Nanobody substitutions against an ArsR-type protein

The target is an ArsR-type helix-turn-helix domain protein from Methanocorpusculaceae, and the binder is a nanobody of 120 residues.

Target sequence: MTEQIFKALGDATRLRIVALLMQRELCVCEVMDCLDLSQPNASRHLTILKNAGVLSGRKQAQWAYYKISETFPEELYQYLSKTAPEIPGYAAAIERLHNSTAAEKCGCTHEEKKS

Starting nanobody: EVQLVESGGGLVQAGGSLRLSCAASGFSSSNNYMTWYRQAPGKEREWVAAINDRGVPFYADSVKGRFTISRDNSKNTVYLQMNSLKPEDTAVYYCNVIIDREGSPEREYWGQGTQVTVSS

Folding the sequences together gives this model.
């Protein structure tokens, strides 16, 4: 269990994915756009992280969504949250997530409601 | 019905401080992601700060070290403490929430905005 988590986190791309998903739940296409990954590559990494218990996944319509698992060890979460800014490409990925139209391009947009 | 109401904006001189509040209703305080954005006249809306469902904050580089985002789940409210304000911080500040609803698509909601004006 613990070994599987560390094996899953022992990859630069998967660390970037985890750091990105600490912000919020994302669909596969949003992960692809923020990190400039192909769909097969993103899906493979997300599956590895899910199978290790780092992420949980769900499907809605034709899209898969991922978030940090509620069972992921809190101490590891806190460590990664403090070290994430040191990951190469972190700032750029977060900026793309919040300032890009990735969700609109992908069609996995959140439904916007007027308040 | 989900509603977000921003408050705390106003006019302040450079170097001053303001605290924005975003009072939320119509959803559980868990399983949601709250974000502050701002939009200056003639500019695109830009990200300022976010706080996840575990209370971990994130900041845009332009505000890091000066702004602090926090949440009070008992009041279902998110705050943005803005210190060392600069004229370039002048904008309408918007609260945003993305709600993770089991069995339903995630929903994104926006508040009406609150004006922050920083004079030199």
């Amino acid at each position: 269990m613990t070994e599987q988590i560390f094996k899953a986190l022992g990859d630069a791309t998967r660390l970037r994915i985890v750091a990105l998903l600490m912000q919020r739940e994302l669909c596969v296409c949003e992960v692809m756009d923020c990190l400039d990954l192909s769909q097969p590559n993103a899906s493979r990494h997300l599956t590895i992280l899910k199978n290790a218990g780092v992420l949980s996944g769900r499907k809605q319509a034709q899209w898969a969504y991922y978030k940090i698992s509620e069972t992921f060890p809190e101490e590891l979460y806190q460590y990664l949250s403090k070290t994430a800014p040191e990951i190469p490409g972190y700032a750029a990925a977060i900026e793309r997530l919040h300032n890009s139209t990735a969700a609109e391009k992908c069609g996995c947009t959140h439904e916007e409601k007027k308040s | 019905e989900v509603q977000l109401v921003e408050s705390g904006g106003g006019l302040v001189q450079a170097g001053g401080s303001l605290r924005l509040s975003c009072a939320a209703s119509g959803f559980s305080s868990s399983n949601n992601y709250m974000t502050w954005y701002r939009q200056a006249p003639g500019k695109e809306r830009e990200w300022v700060a976010a706080i996840n469902d575990r209370g971990v904050p994130f900041y845009a580089d332009s505000v890091k070290g000066r702004f602090t985002i926090s949440r009070d789940n008992s009041k279902n409210t998110v705050y943005l403490q803005m210190n060392s304000l600069k004229p370039e911080d002048t904008a309408v500040y918007y609260c945003n929430v993305i709600i993770d609803r089991e069995g339903s698509p995630e929903r994104e909601y926006w508040g009406q905005g609150t004006q922050v004006t920083v004079s030199s």

The site includes the target's Met22 to Glu25, helical residues such as Glu74, Tyr77 and His98, and the C-terminal stretch around His110. Numbering runs sequentially along each chain and follows no antibody scheme. All structures and outcomes here are computed, and none is measured. Each round alters the incumbent, the best design so far, and is compared with it.

1. What does S104T do in the nanobody's CDR3? The design ranks about level with the incumbent, which stays. Ser104 only grazes the target's Gln60, while threonine hydrogen-bonds to it through the backbone. That bond needs no particular side chain, and it brings no evident advantage.

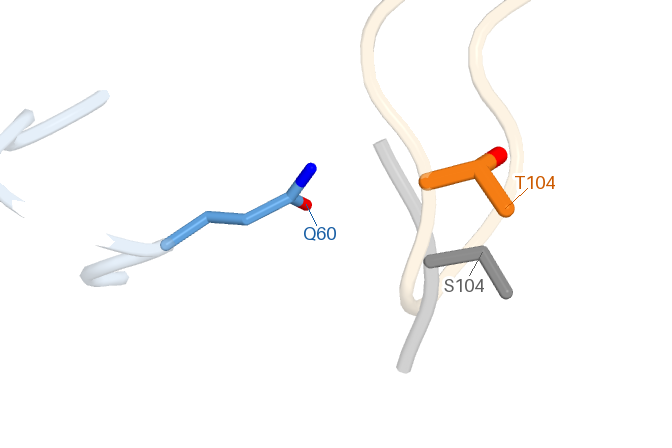
S104T beside the target's Gln60, with the old side chain gray, the new one orange and target residues blue. In every panel, a dashed line is a polar contact in that particular model; only those that persist from model to model count as bonds in the text.

2. How does N52K fare in CDR2? It ranks lower and is dropped. The binder's Asn52 hydrogen-bonds to the target's Tyr77 and the backbone of Met22, whereas the lysine variant has no reliably predicted placement. A short amide can both donate and accept hydrogen bonds, and a long, charged donor probably cannot reproduce that arrangement.

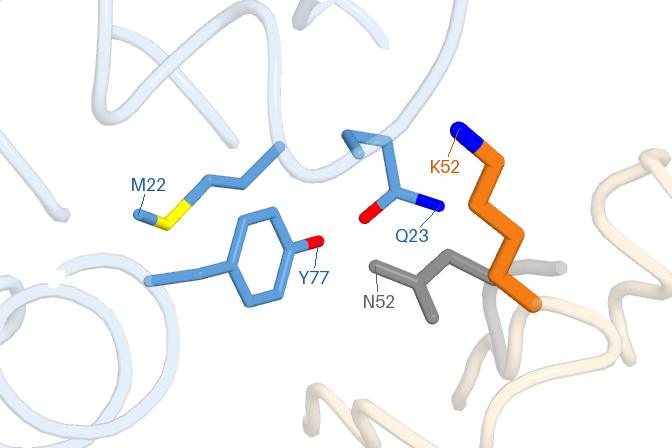
N52K overlaid on the incumbent's pose, with the target's Met22, Gln23 and Tyr77.

3. What comes of T35I in CDR1? This one ranks higher and becomes the incumbent. Both side chains merely brush the target's His98. Nearby, the binder's Tyr33 now rests against His98, while its Arg54 loses a hydrogen bond to the backbone of target Ser69. A more hydrophobic residue may improve the fit around the histidine, though its own contact explains little.

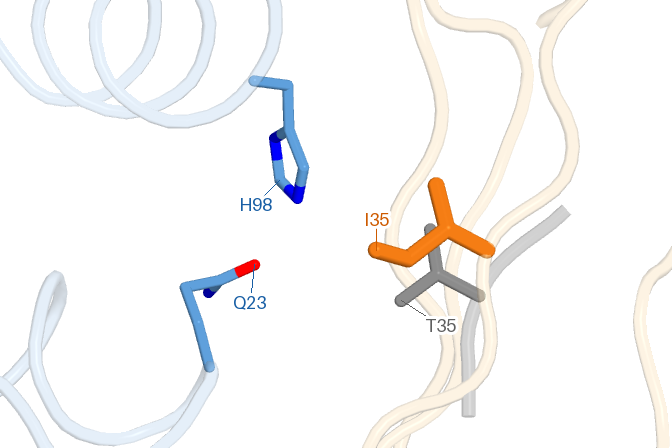
T35I with the target's Gln23 and His98.

4. What happens with F58Y in CDR2? The ranking falls far lower, and the substitution is discarded. The binder's Phe58 lies against the target's Met22 and Gln23, but with tyrosine the complex cannot be modelled with confidence. The only addition is a hydroxyl, which suggests that this spot lacks either room or a partner for it.

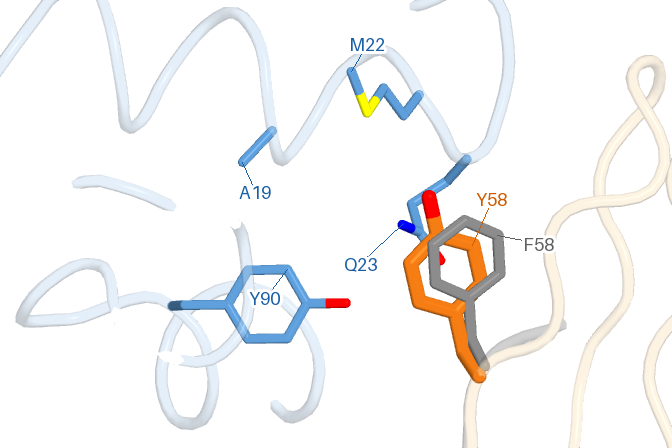
F58Y overlaid on the incumbent's pose, with the target's Ala19, Met22, Gln23 and Tyr90.

5. How does F58L+I98D, spanning CDR2 and CDR3, compare? It ranks far lower, so the incumbent holds. Leucine replaces the ring that meets the target's Met22 and Gln23, and aspartate replaces the hydrophobic side chain against its Arg24. No dependable binding arrangement emerges, and either substitution could be responsible.

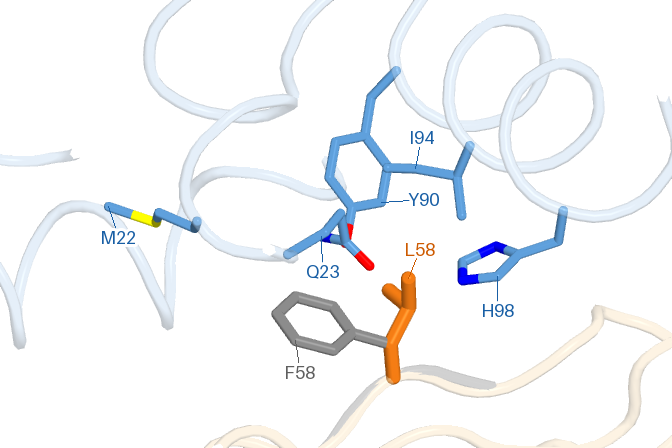
F58L overlaid on the incumbent's pose, with the target's Met22, Gln23, Tyr90, Ile94 and His98.

6. What about I35M+I98D, in CDR1 and CDR3? The pair ranks far lower and is set aside. The incumbent's Ile35 skims the target's His98 and its Ile98 leans on Arg24, but the variant's placement is uncertain. Aspartate at binder position 98 is shared with round 5, which casts suspicion on it despite the neighboring positive charge. It is never tested alone, however.

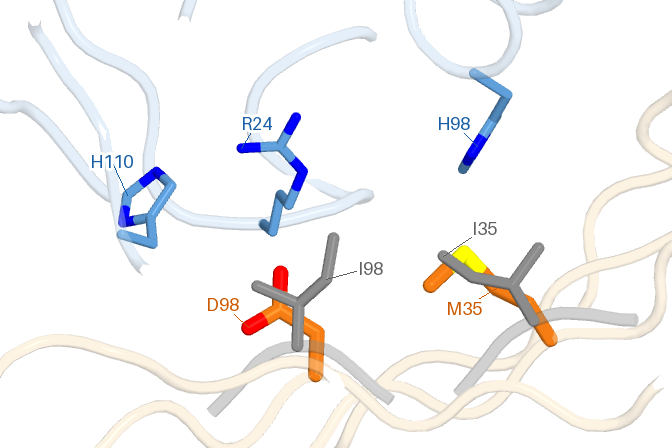
I35M+I98D with the target's Arg24, His98 and His110.

7. Where does E106L+E108K in CDR3 land? It ranks far higher, and both substitutions are carried forward. The binder's Glu106 has a salt bridge to the target's Arg24 and a hydrogen bond to His110, but sits near acidic Glu30. Leucine instead nestles against the target's Glu25, Tyr65 and Thr109, pairing its backbone with Cys108 and His110. The binder's Glu108 lies near another acid, target Glu112. Lysine forms a salt bridge with the target's Glu104, touches Thr109 and pairs its backbone with His110 and Glu112, although it comes close to positive Arg24. Less repulsion between acids and strand-like pairing plausibly explain the gain, but neither substitution can be credited alone.

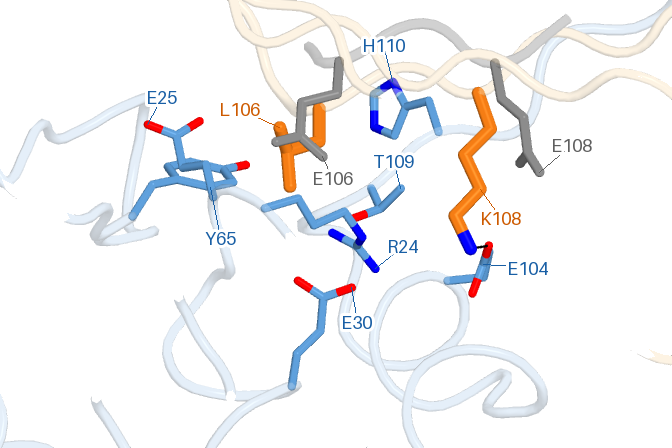
E106L+E108K with the target's Arg24, Glu25, Glu30, Tyr65, Glu104, Thr109 and His110.

8. What follows from D100S, also in CDR3? The design ranks higher and takes over as incumbent. The binder's Asp100 makes a salt bridge with the target's Lys67 but presses against like-charged Glu25. Serine gives up the bridge and hydrogen-bonds to Glu25, apparently a worthwhile trade. The binder's Tyr33 also shifts from Glu25 back to hydrogen bonds with the target's Gln23 and His98.

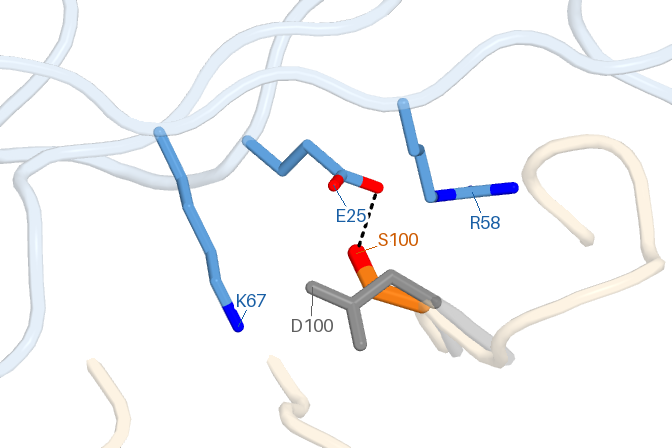
D100S with the target's Glu25, Arg58 and Lys67.

9. Does R101W in CDR3 make a difference? The ranking is about the same, and arginine stays. The binder's Arg101 hydrogen-bonds to the target's Arg58 through its backbone, while tryptophan makes only glancing contact, and neighboring residues lose some packing. The large ring seems to find no useful surface to cover.

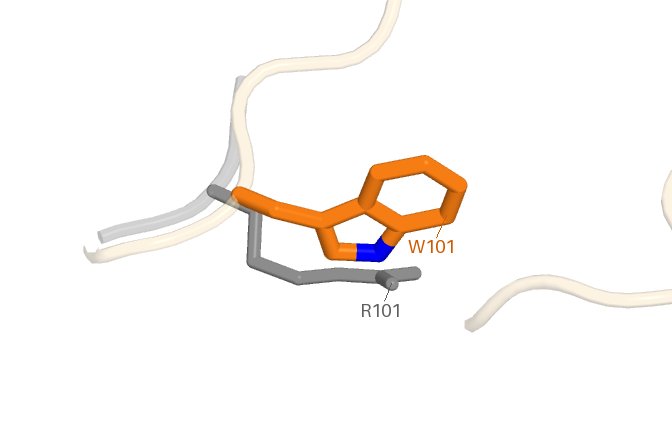
R101W, with no target residue close enough to be drawn.

10. How does Y33Q+R107H, in CDR1 and CDR3, turn out? It roughly ties the incumbent and is not adopted. The binder's Tyr33 contacts the target's Gln23, Arg24 and His98, whereas glutamine hydrogen-bonds to Gln23 and Arg24 but leaves His98. At binder position 107, a salt bridge to the target's Glu112 gives way to a hydrogen bond and contact with His110. The new interactions may offset those lost.

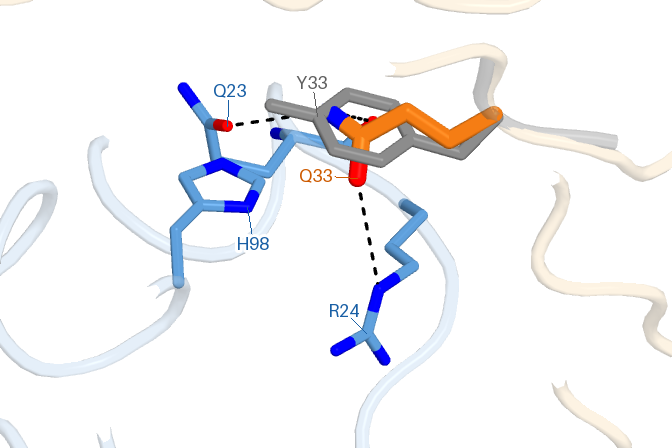
Y33Q with the target's Gln23, Arg24 and His98.

11. What does Y33L do by itself in CDR1? The rank hardly moves, and tyrosine is retained. Leucine still lies against the target's Gln23 and Arg24, but lacks tyrosine's hydrogen bonds and its reach to His98. The binder's Asn31 gains a hydrogen bond to target Lys67, as it does in round 10. Covering Gln23 and Arg24 appears sufficient here, with or without a ring.

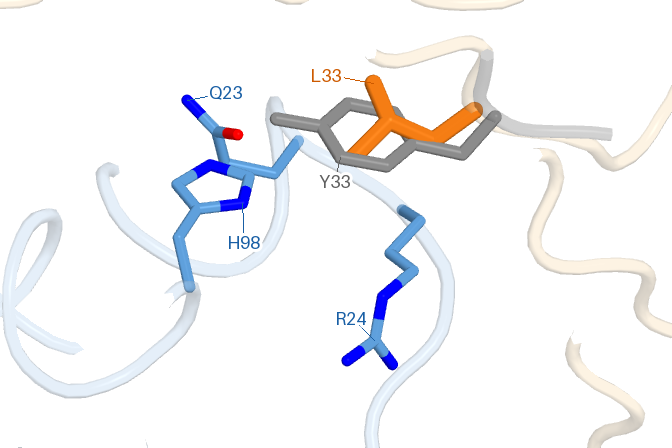
Y33L with the target's Gln23, Arg24 and His98.

12. What is the effect of R54D+L106W, in CDR2 and CDR3? The variant ranks far lower and is rejected. The incumbent's Arg54 forms a salt bridge with the target's Glu74 and lies along Tyr77, while its Leu106 fits against Tyr65 and Thr109. The variant has no trustworthy modelled position. Aspartate could repel Glu74 and tryptophan could crowd its neighbors, but the effects cannot be separated.

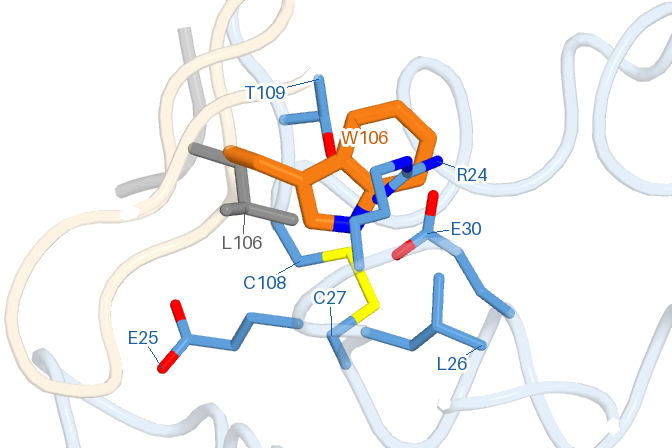
L106W overlaid on the incumbent's pose, with the target's Arg24 through Cys27, Glu30, Cys108 and Thr109.

13. How does R107H in CDR3 behave alone? It ranks alongside the incumbent without replacing it. Arginine's salt bridge to the target's Glu112 disappears, and histidine settles against the target's His110. That bridge therefore looks dispensable, at least when another contact takes its place.

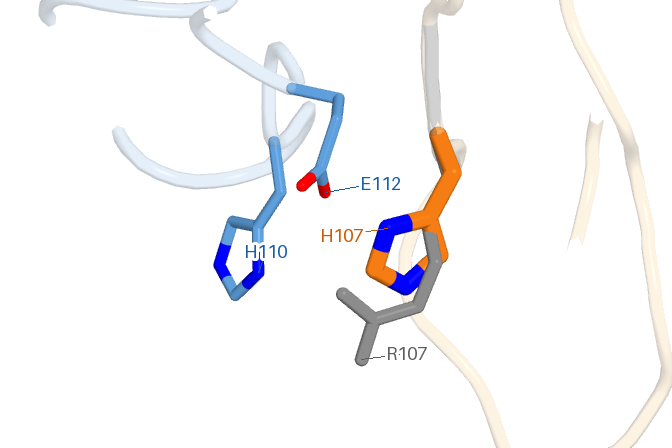
R107H with the target's His110 and Glu112.

14. What results from R54E+I98V, in CDR2 and CDR3? The design ranks far lower, and neither substitution is kept. Glutamate replaces the arginine paired with the target's Glu74, and valine shortens the side chain against its Arg24. The prediction settles on no convincing complex. As in round 12, an acid at binder position 54 accompanies a large drop, which fits charge repulsion, although valine may contribute.

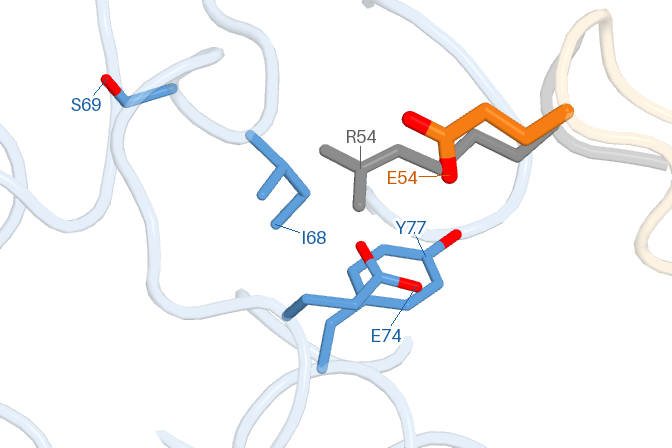
R54E overlaid on the incumbent's pose, with the target's Ile68, Ser69, Glu74 and Tyr77.

15. What does K108R bring to CDR3? The ranking is essentially unchanged, so lysine remains. Arginine preserves the salt bridge to the target's Glu104 and the backbone pairing with His110 and Glu112, though it loses Thr109 and approaches positive Arg24. Either long basic side chain seems to serve.

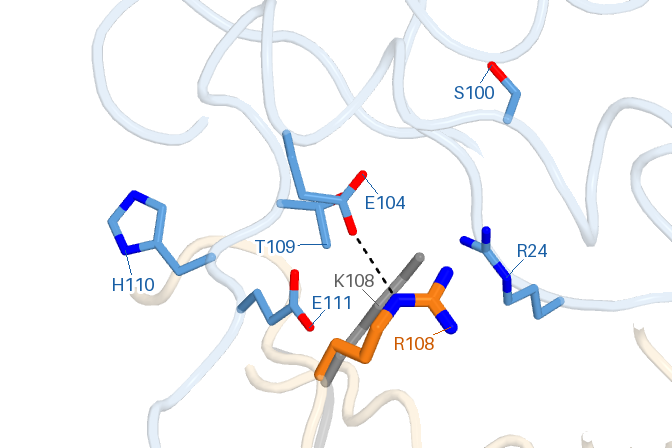
K108R with the target's Arg24, Glu104, Thr109, His110 and Glu111.

16. Where does R101L leave CDR3? The design ranks about even with the incumbent, which carries on. Leucine makes the same backbone hydrogen bond to the target's Arg58 as arginine does. Together with round 9, this suggests that the side chain here matters little.

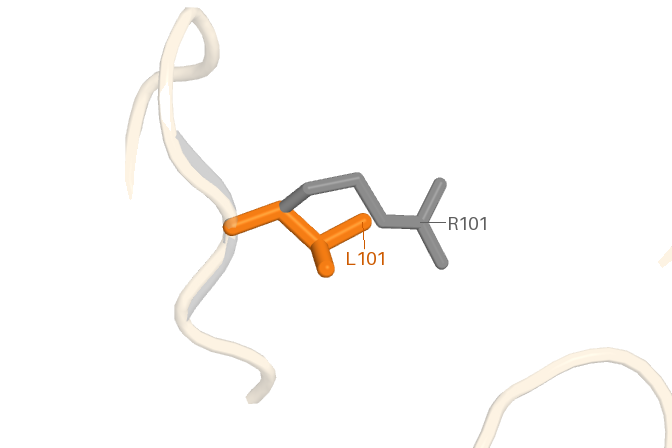
R101L, with no target residue near enough to appear.

17. How does the CDR3 pair S104K+Y109N perform? It ranks lower and is left behind. Lysine keeps serine's backbone hydrogen bonds to the target's Arg58 and Gln60, and asparagine touches Glu112 as tyrosine does. Some packing is lost elsewhere, including binder Tyr33 against target His98 and binder Lys108 against target Glu111. The direct contacts do not explain the decline or single out either substitution.

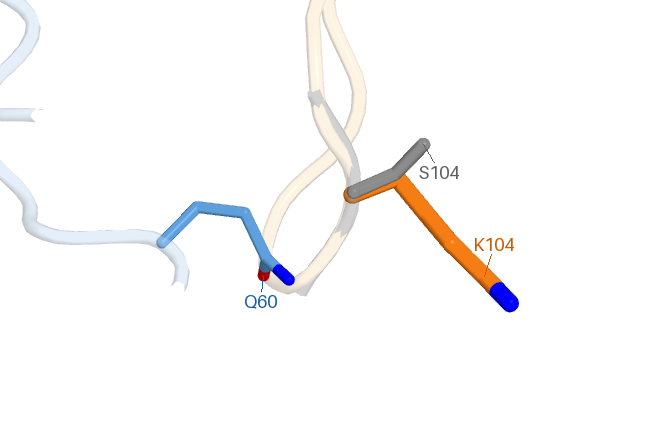
S104K with the target's Gln60.

18. What changes with I98L in CDR3? The variant ranks lower, and isoleucine stays. Both isomers rest against the target's Arg24, but with leucine the binder's Tyr33 moves toward target Glu25 and loses its hydrogen bonds to Gln23 and His98. Those bonds are dispensable in round 11, so their loss is an incomplete explanation. Isoleucine's particular shape may simply fit better.

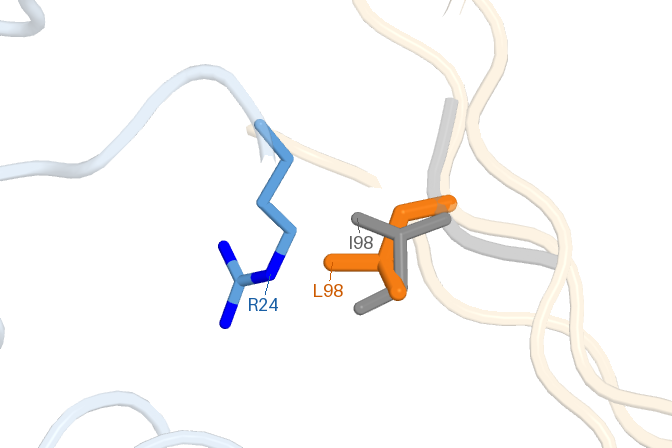
I98L with the target's Arg24.

19. What does L106I do in CDR3? It ranks much like the incumbent, which is retained. Isoleucine keeps leucine's contacts with the target's Tyr65 and Thr109 and adds Glu25 and Leu26. Its backbone still pairs with the target's His110 but no longer with Cys108. This spot appears to accept either medium-sized hydrophobic residue.

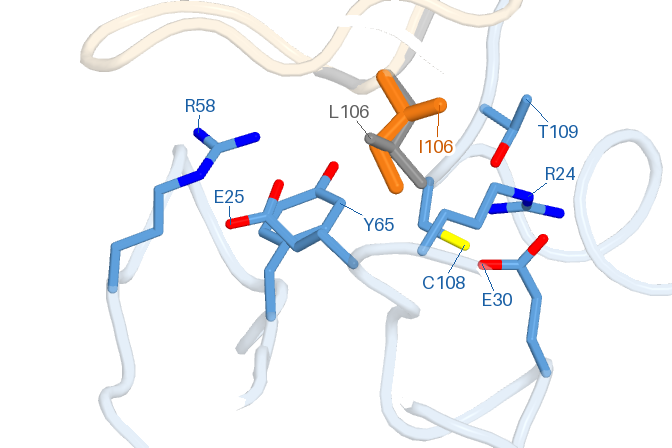
L106I with the target's Arg24, Glu25, Glu30, Tyr65, Cys108 and Thr109.

The best design overall is the one from round 8, carrying T35I+D100S+E106L+E108K. It ranks far higher than the starting nanobody, and its interface is predicted with confidence.

Final sequence: EVQLVESGGGLVQAGGSLRLSCAASGFSSSNNYMIWYRQAPGKEREWVAAINDRGVPFYADSVKGRFTISRDNSKNTVYLQMNSLKPEDTAVYYCNVIISREGSPLRKYWGQGTQVTVSS

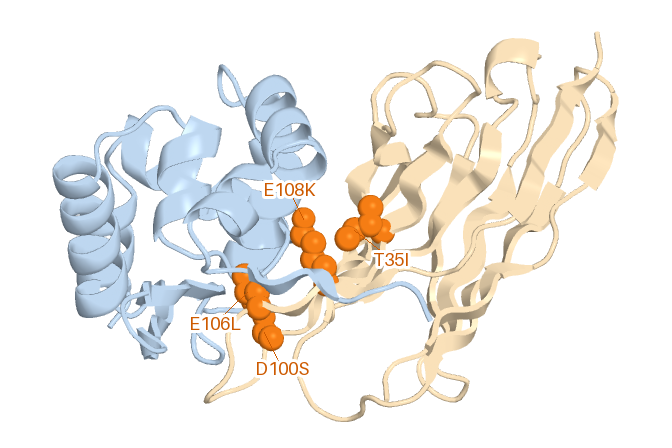
The whole final complex, with the target pale blue, the binder pale orange and side chains that differ from the start as orange spheres.

Against this target, the predictions favor a CDR3 that pairs its backbone with the target's Cys108 to Glu112 stretch. They favor leucine or isoleucine at binder position 106, against target Tyr65 and Thr109, and lysine or arginine at 108, facing target Glu104. Position 100 does better with small, neutral serine than with an acid beside target Glu25.

Elsewhere on the binder, the predictions favor isoleucine at 35 near target His98, a residue also held by the untested framework residues Tyr37 and Trp47. They support keeping the binder's Asn52 for its hydrogen bonds, Phe58 against target Gln23, Ile98 against target Arg24 and, less directly, Arg54 opposite target Glu74. Binder positions 33, 101 and 107 tolerate the alternatives tried.

The substitutions to avoid, by these predictions, are lysine at 52, tyrosine at 58 and leucine at 98. Acids at 54 or 98 also look unfavorable, as does S104K+Y109N, although that evidence comes only from paired substitutions.